Substitutions in a minibinder designed against ATP synthase epsilon chain

The target was the ATP synthase epsilon chain from Clostridiaceae.

Target sequence: MATKFRLQVITPNKAFLDEEVEKAVIRTTQGDIAILHDHIALVAPLKIGQFTVINSKNKRFATIAGGFVHVDLDKTVVITEAAEWQEEIDLERAVEAKKRAEERLEKRRMEVDTLRAEMSLQRALNRIELAEKK

Starting binder sequence: MNLEELLEILKSGDKEKSIEAFFELMRKAQGEEREASSEEIEALARIYEVIVEYPEKEKISEEEQKVLLKEVEELIERLKKLENQ

The predicted pose of the binder on its target:
């Protein structure tokens, strides 16, 4: 039986996850990290990307919409604006969000705010990618 | 939301409002228009830790509460300075 640590994922609306888990894999701006019970202390910003939670033989996949991770002894907190489990993703809505983000990028190339539009596109692409794996 | 509003919410002890206010602060530091620096993220992480501890104020003294609130105020001032860079 592998050693566990407390993993919390917090969004503005709810605690998305608060469980004892064996391993988490998360995408930081500097690369993917694997977090186990004995991971060194770390604070890192997160990319828009996938988040994997492992307990024994169960793997669960979610999207994370940026934020940061704070790894400490026996406890890890992920703070993010949005998180969705793979099975919660509505593929049709994610495809529509992608289309809207692409339209904003085209309009914004003529105006101003490319970073905002690019982040929206990345979020939609991540949701689609994870949903299509089912 | 400005910094004084956030401090007033934290002083109230309302955990749910404090978490909402924290996410507004996080959006200013890291959001659609900018990326937060490593220093800003460390400050945000500490502020969040205090928010978790502060709602359990029955377990900490008034002096400890004042120290925690002062620390949050200092961190918020630090975030304000970093935002202007």
């Amino acid at each position: 039986m592998a050693t566990k640590f407390r993993l919390q994922v917090i969004t503005p609306n709810k605690a998305f996850l608060d469980e004892e888990v064996e391993k988490a894999v998360i995408r930081t701006t500097q690369g993917d990290i694997a977090i186990l019970h004995d991971h060194i202390a770390l604070v890192a910003p997160l990319k828009i990307g996938q988040f994997t939670v492992i307990n024994s033989k169960n793997k669960r996949f979610a999207t994370i919409a940026g934020g940061f991770v704070h790894v400490d002894l026996d406890k890890t907190v992920v703070i993010t604006e949005a998180a969705e489990w793979q099975e919660e993703i509505d593929l049709e809505r994610a495809v529509e969000a992608k289309k809207r983000a692409e339209e904003r990028l085209e309009k914004r190339r003529m105006e101003v705010d490319t970073l905002r539009a690019e982040m929206s596109l990345q979020r939609a692409l991540n949701r689609i990618e994870l949903a299509e794996k089912k | 939301m400005n910094l004084e509003e956030l401090l007033e919410i934290l002083k109230s002890g309302d955990k749910e409002k404090s978490i909402e206010a924290f996410f507004e602060l996080m959006r200013k530091a890291q959001g659609e228009e900018r990326e937060a620096s490593s220093e800003e993220i460390e400050a945000l992480a500490r502020i969040y830790e205090v928010i978790v501890e502060y709602p359990e104020k029955e377990k900490i003294s008034e002096e400890e509460q004042k120290v925690l609130l002062k620390e949050v105020e200092e961190l918020i001032e630090r975030l304000k300075k970093l935002e202007n860079q």

All structures and effects were computed rather than measured, with each effect judged by comparing predicted interfaces.

1. The mutant carrying R27H, G31V and Y48L ranked worse than the starting design. In the binder, Arg27 of helix 2 had formed a salt bridge with target Glu81, loop residue Gly31 had grazed target Met119, and Tyr48 of helix 3 had rested on target Ile10 and Ile79. The mutant could not be placed reliably, but the shorter histidine and leucine may have fallen short of those partners.

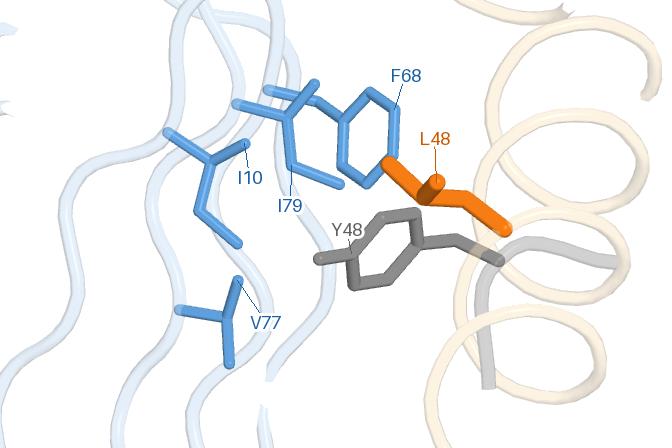
Y48L overlaid on the earlier pose near target Ile10, Phe68, Val77 and Ile79, with the old side chain gray, the new one orange and target residues blue. Here and below, any dashes link polar atoms that lie close in one sampled model; the discussion ignores those that don't recur across predictions.

2. Introducing R27K and E32S into the starting design was expected to hurt. Binder Arg27 and Glu32 had formed salt bridges with target Glu81 and Arg116, respectively. Serine removed the negative charge from the loop, while lysine stayed positive but lacked arginine's broad guanidinium group. Either pairing could have suffered, although the new contacts were uncertain.

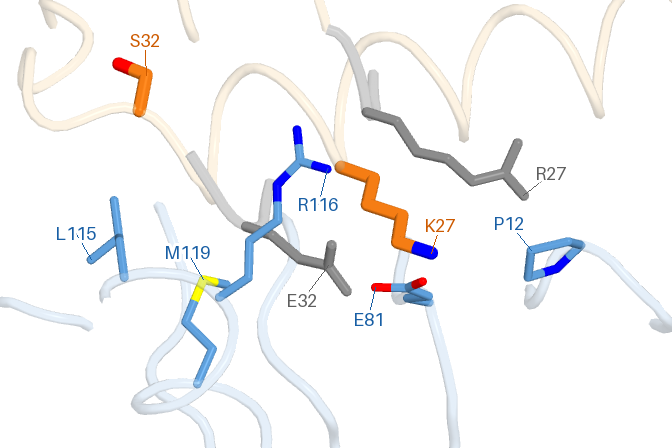
R27K and E32S with target Glu81, Leu115, Arg116 and Met119.

3. Together, Q30L, I41F and Y48V were predicted to be damaging relative to the start. Binder Gln30 had only brushed the target, whereas Ile41 had sat against target Val43, Pro45 and Phe68, and Tyr48 against target Ile10 and Ile79. No dependable arrangement emerged. Phenylalanine may have crowded the first hydrophobic patch, or valine left the second uncovered.

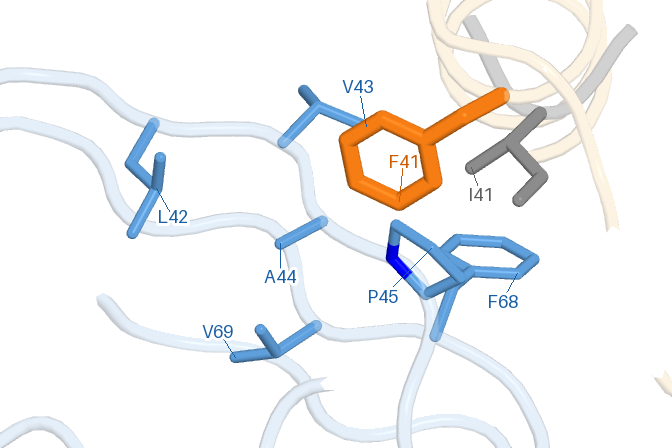
I41F superimposed on the earlier pose beside target Val43, Ala44, Pro45 and Phe68.

4. The combination of F23Y, R34K and E42K ranked below the starting design. Binder Phe23 had lain against target Ile10, Thr11, Pro12, Ile79, Thr80 and Glu81, while binder Glu42 had met target Val43 and Arg34 had no lasting partner. The mutant's placement was unresolved, but a ring so closely surrounded may have had little room for a hydroxyl.

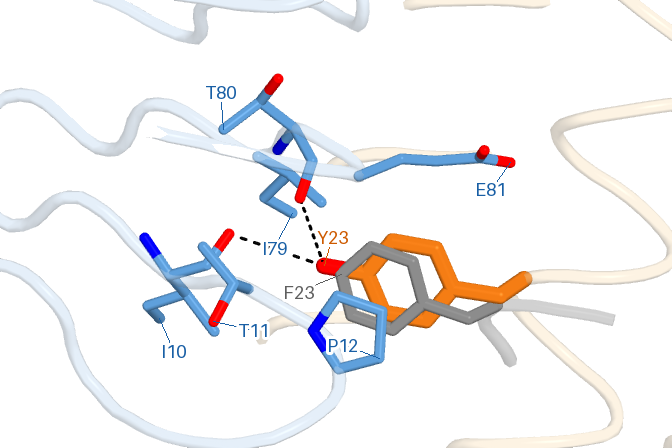
F23Y among target Ile10, Pro12, Ile79 and Glu81.

5. R27F with E33V was expected to reduce affinity compared with the start. Binder Glu33, in the loop, had made only glancing contact with target Leu115. Phenylalanine at binder position 27 could not reproduce the salt bridge to target Glu81, a plausible cost that could not be checked without a trustworthy model of the complex.

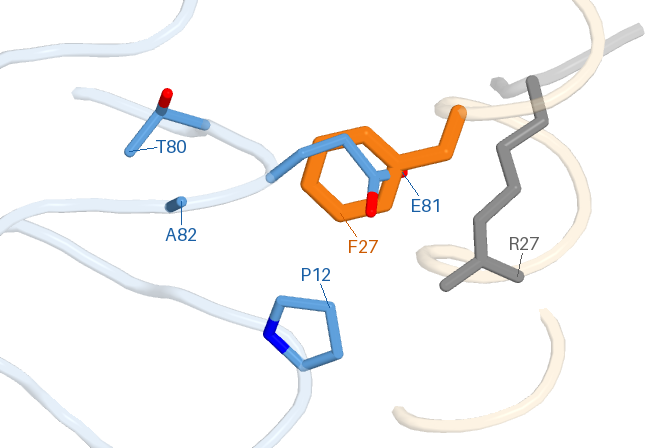
R27F laid onto the earlier pose near target Pro12, Thr80 and Glu81.

6. A mutant combining E32R, R34F and E49I ranked worse than the start, and its position on the target was unclear. Binder Glu32 had paired with target Arg116, so reversing its charge may have introduced repulsion. Isoleucine could not keep the hydrogen bond from binder Glu49 to target His70. Binder Arg34 had no regular contact to lose.

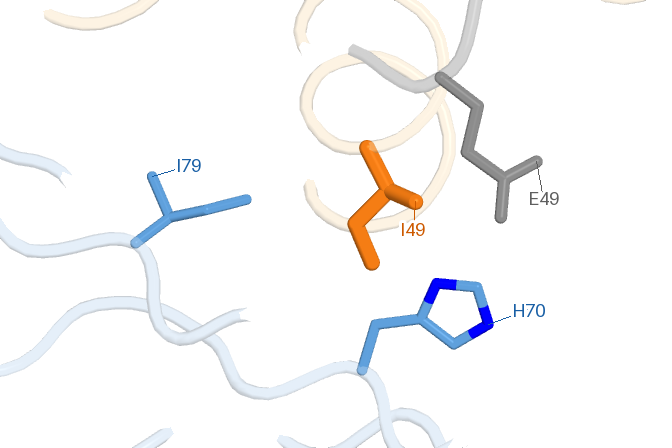
E49I with target His70 and Ile79.

7. Q30D, I41V and E42Q were expected to hurt the starting design. Binder Gln30 had skimmed target Pro45, Leu46 and Gly67, which offered no partner for a negative charge. Valine shortened the binder side chain facing target Val43, Pro45 and Phe68, and glutamine neutralized the neighboring one on target Val43. With no reliable binding mode, poorer packing remained only a possible cause.

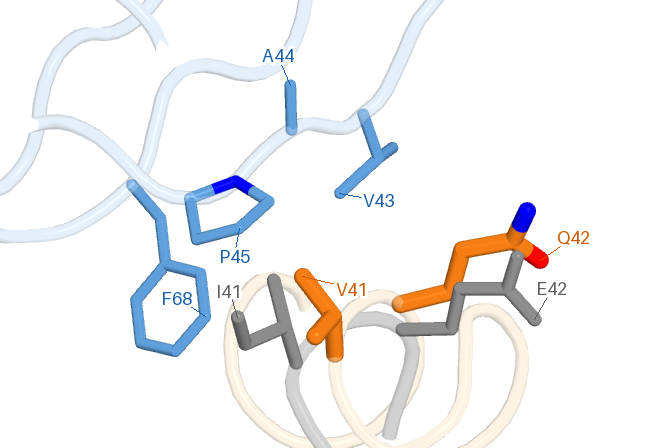
I41V and E42Q beside target Val43, Pro45 and Phe68.

8. The pair F23K and I41M ranked far worse than the start and yielded no credible complex. Lysine replaced the binder ring lying against target Ile10, Pro12 and Ile79 with a flexible, charged chain, probably a poor match for those nonpolar residues. Methionine, more flexible than isoleucine, may also have fitted less well near target Val43 and Phe68.

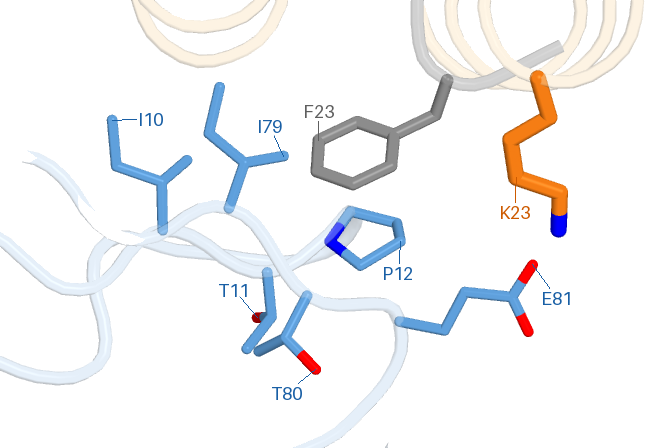
F23K with target Ile10, Thr11, Pro12 and Ile79.

9. With E20K, S37T and I41L, the binder ranked better than the start and became the best design so far. Binder Leu41 kept isoleucine's contacts with target Val43, Pro45 and Phe68 and added Ala44. Binder Lys20 lightly touched target Pro12 and Asn13, where glutamate had made no steady contact, and position 37 stayed off the interface. Elsewhere, binder Tyr48 reached target Val77, and binder Glu53 gained a salt bridge with target Lys75. The helices may have seated more closely, but no single substitution could be credited.

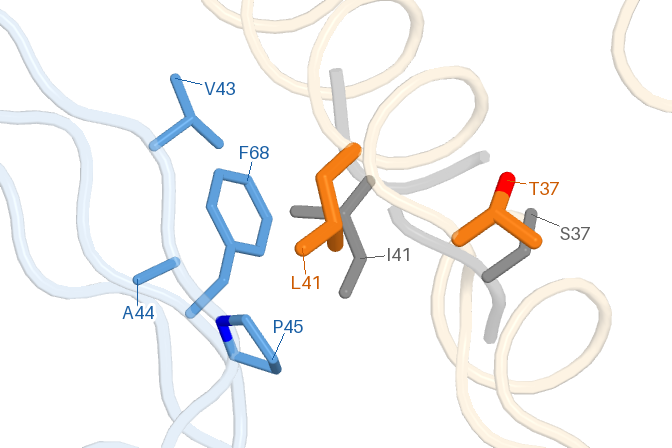
I41L and S37T with target Val43, Ala44, Pro45 and Phe68.

10. Adding M26F, E53K and P55T to mutant 9 was predicted to be advantageous, and all three were carried forward. Binder Met26 had contacted target Phe68 and Ile79, whereas Phe26 lay against target Gly67 and Phe68. A flat ring plausibly suited the backbone exposed at a glycine beside another aromatic residue. Binder Lys53 gave up the salt bridge to target Lys75, suggesting that it was dispensable, and position 55 had no persistent contact before or after.

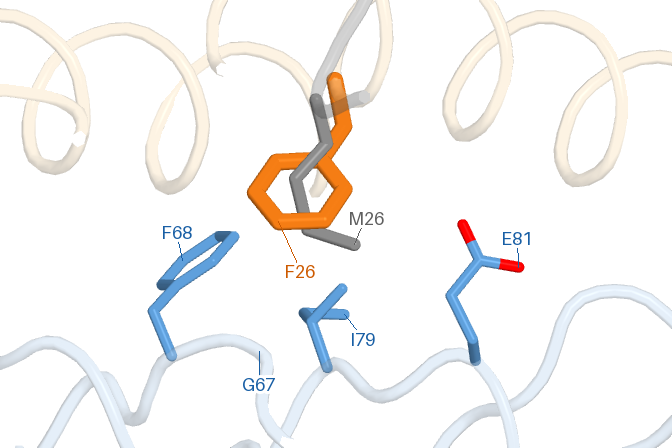
M26F near target Gly67, Phe68 and Ile79.

11. F26Q and R27E were expected to reduce affinity sharply relative to mutant 10. Glutamine put a polar amide where the binder ring had covered target Gly67 and Phe68. Glutamate replaced the binder's positive partner for target Glu81 with a like charge. Lost packing and repulsion were both plausible, though the mutant could not be positioned with confidence.

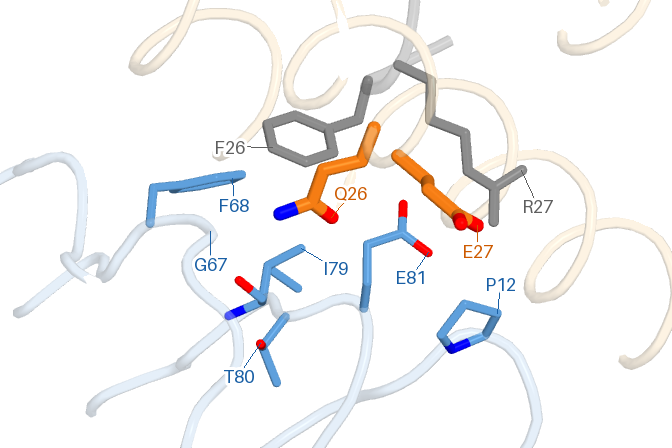
F26Q and R27E overlaid on the earlier pose with target Gly67, Phe68 and Glu81.

12. The mutant bearing F26S, L41V and E49Y ranked far below mutant 10. Binder Phe26 and Leu41 had both leaned on target Phe68, and smaller side chains may have left it poorly covered. Tyrosine removed the binder's negative charge near target Asp72, but also replaced the carboxylate that had hydrogen-bonded to target His70. The resulting contacts could not be established.

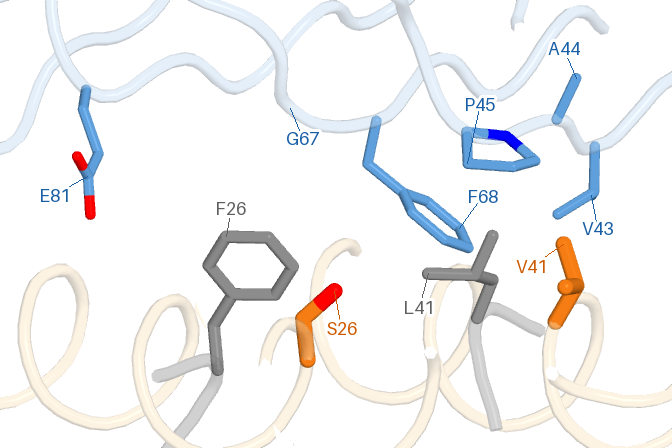
L41V and F26S around target Val43, Pro45, Gly67 and Phe68.

13. R27K, L44M and Y48R were predicted to be highly damaging to mutant 10, and left the binding geometry in doubt. Binder Tyr48 had covered target Ile10, Val77 and Ile79, a hydrophobic strand surface probably ill suited to arginine. The other substitutions altered the binder's salt bridge partner for target Glu81 and its leucine against target Phe68, so the cost may have been shared.

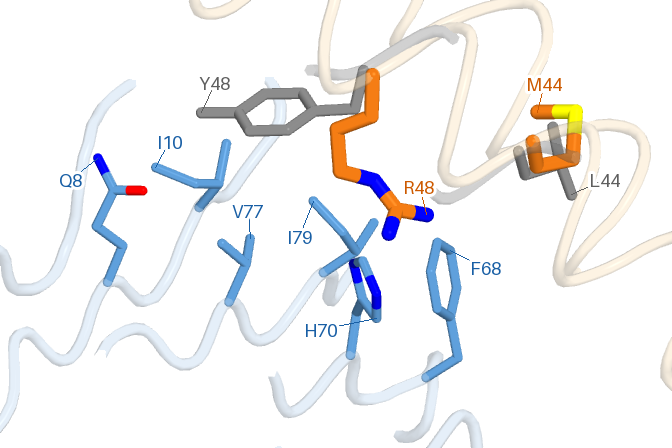
Y48R and L44M superimposed on the earlier pose with target Ile10, Phe68, Val77 and Ile79.

14. Combining F23W, F26H and E42I was expected to hurt mutant 10 severely. Tryptophan may have been too bulky for the site of binder Phe23, around target Pro12 and Ile79, and histidine too polar for target Gly67 and Phe68. Isoleucine replaced binder Glu42, which had rested on target Val43. No convincing structure was available to distinguish these effects.

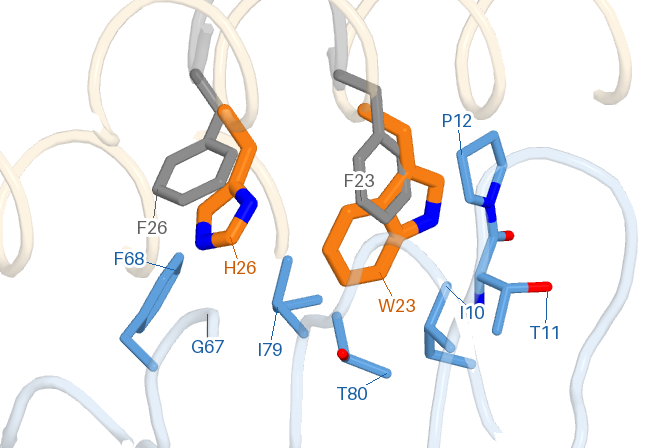
F23W and F26H laid onto the earlier pose near target Ile10, Pro12, Phe68 and Ile79.

15. L3D with V67E ranked better than mutant 10, and this mutant became the best design so far. Binder positions 3, in helix 1, and 67, in helix 4, both changed from hydrophobic to acidic. Neither engaged the target consistently before or after, so the contacts did not explain the gain.

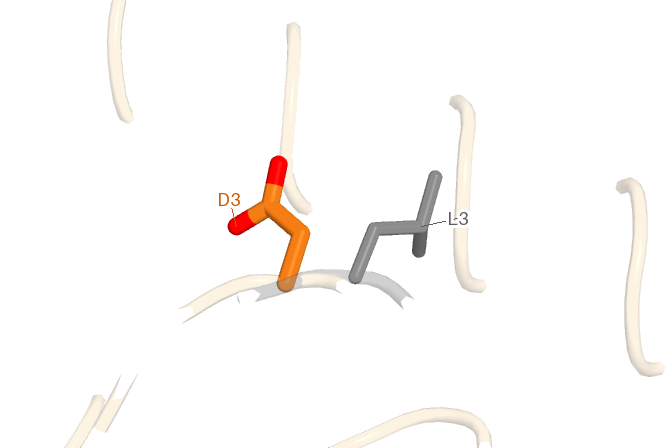
L3D, with no target residue near enough to be drawn.

16. F23I and E49S were expected to reduce affinity greatly compared with mutant 15. Although hydrophobic, isoleucine probably could not match the broad face that binder Phe23 presented to target Ile10 through Pro12 and Ile79 through Glu81. Serine at binder position 49 may have been too short to reach target His70. The mutant's own contacts remained undetermined.

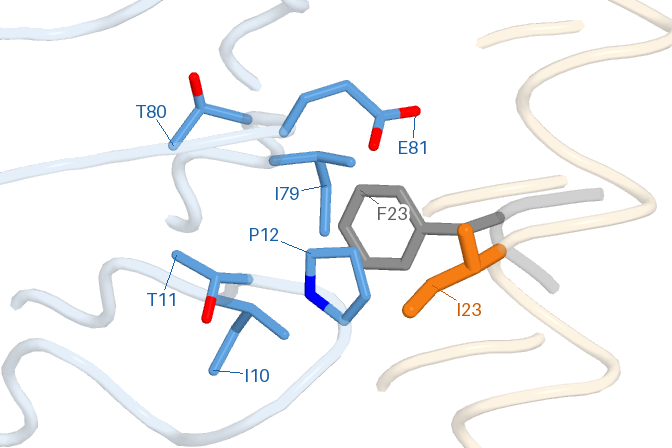
F23I overlaid on the earlier pose among target Ile10, Pro12, Ile79 and Glu81.

17. The mutant with I19K, F26L and L41F ranked far worse than mutant 15. Binder Lys19 settled against target Pro12, where isoleucine had only grazed target Ile10, Thr11 and Pro12. Binder Leu26 retained target Phe68 but lost Gly67, while Phe41 kept leucine's target partners, Val43, Pro45 and Phe68. Binder Ala45 gained contact with target Phe68, and binder Tyr48 lost target Val77. The larger residue at 41 may have shifted helix 3, while the smaller one at 26 may have covered too little surface.

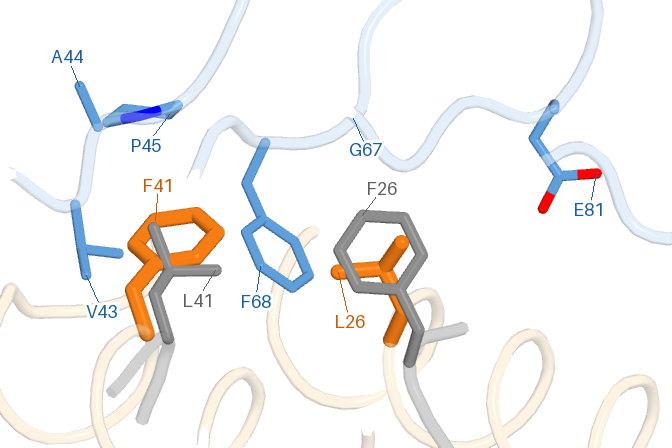
L41F and F26L with target Val43, Pro45, Gly67 and Phe68.

Mutant 15 was the best design overall. It carried L3D, E20K, M26F, S37T, I41L, E53K, P55T and V67E, ranked far better than the start, and had a confidently predicted interface.

Final binder sequence: MNDEELLEILKSGDKEKSIKAFFELFRKAQGEEREATSEELEALARIYEVIVKYTEKEKISEEEQKELLKEVEELIERLKKLENQ

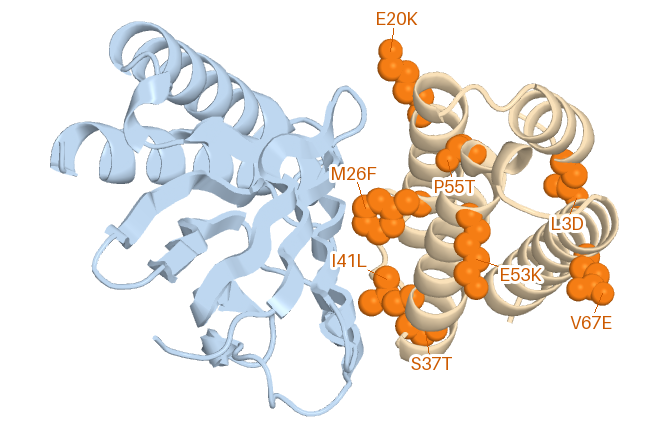
The whole final complex, with the target pale blue, the binder pale orange and side chains that differ from the start as orange spheres.

The predictions favored a binder whose helices 2 and 3 covered the hydrophobic target surface around Ile10, Phe68 and Ile79. Helix 2 supplied three rings: Phe22 on target Phe68 and Ile79, Phe23 among target Ile10, Pro12 and Ile79, and Phe26 over target Gly67 and Phe68. Helix 3 supplied medium aliphatic side chains, Leu41 and Leu44, around target Phe68, a small Ala45 at target His70, and aromatic Tyr48 across target Ile10, Val77 and Ile79. Around this core, the preferred designs kept binder Arg27, Glu32 and Glu49 paired with target Glu81, Arg116 and His70, respectively, although the two glutamates also lay near target Asp113 and Asp72. Binder Lys20 and Glu42 added packing against target Pro12 and Val43.

The predictions disfavored every mutant that replaced binder Phe23, Arg27, Glu32, Glu42, Tyr48 or Glu49. The same held for polar residues or leucine at 26, and for valine, methionine or phenylalanine at 41. Because substitutions always came in groups, these preferences were inferred from patterns. Overall, they favored closely fitting nonpolar side chains in the core, with no added charge there and the polar pairs to target Glu81, Arg116 and His70 left intact.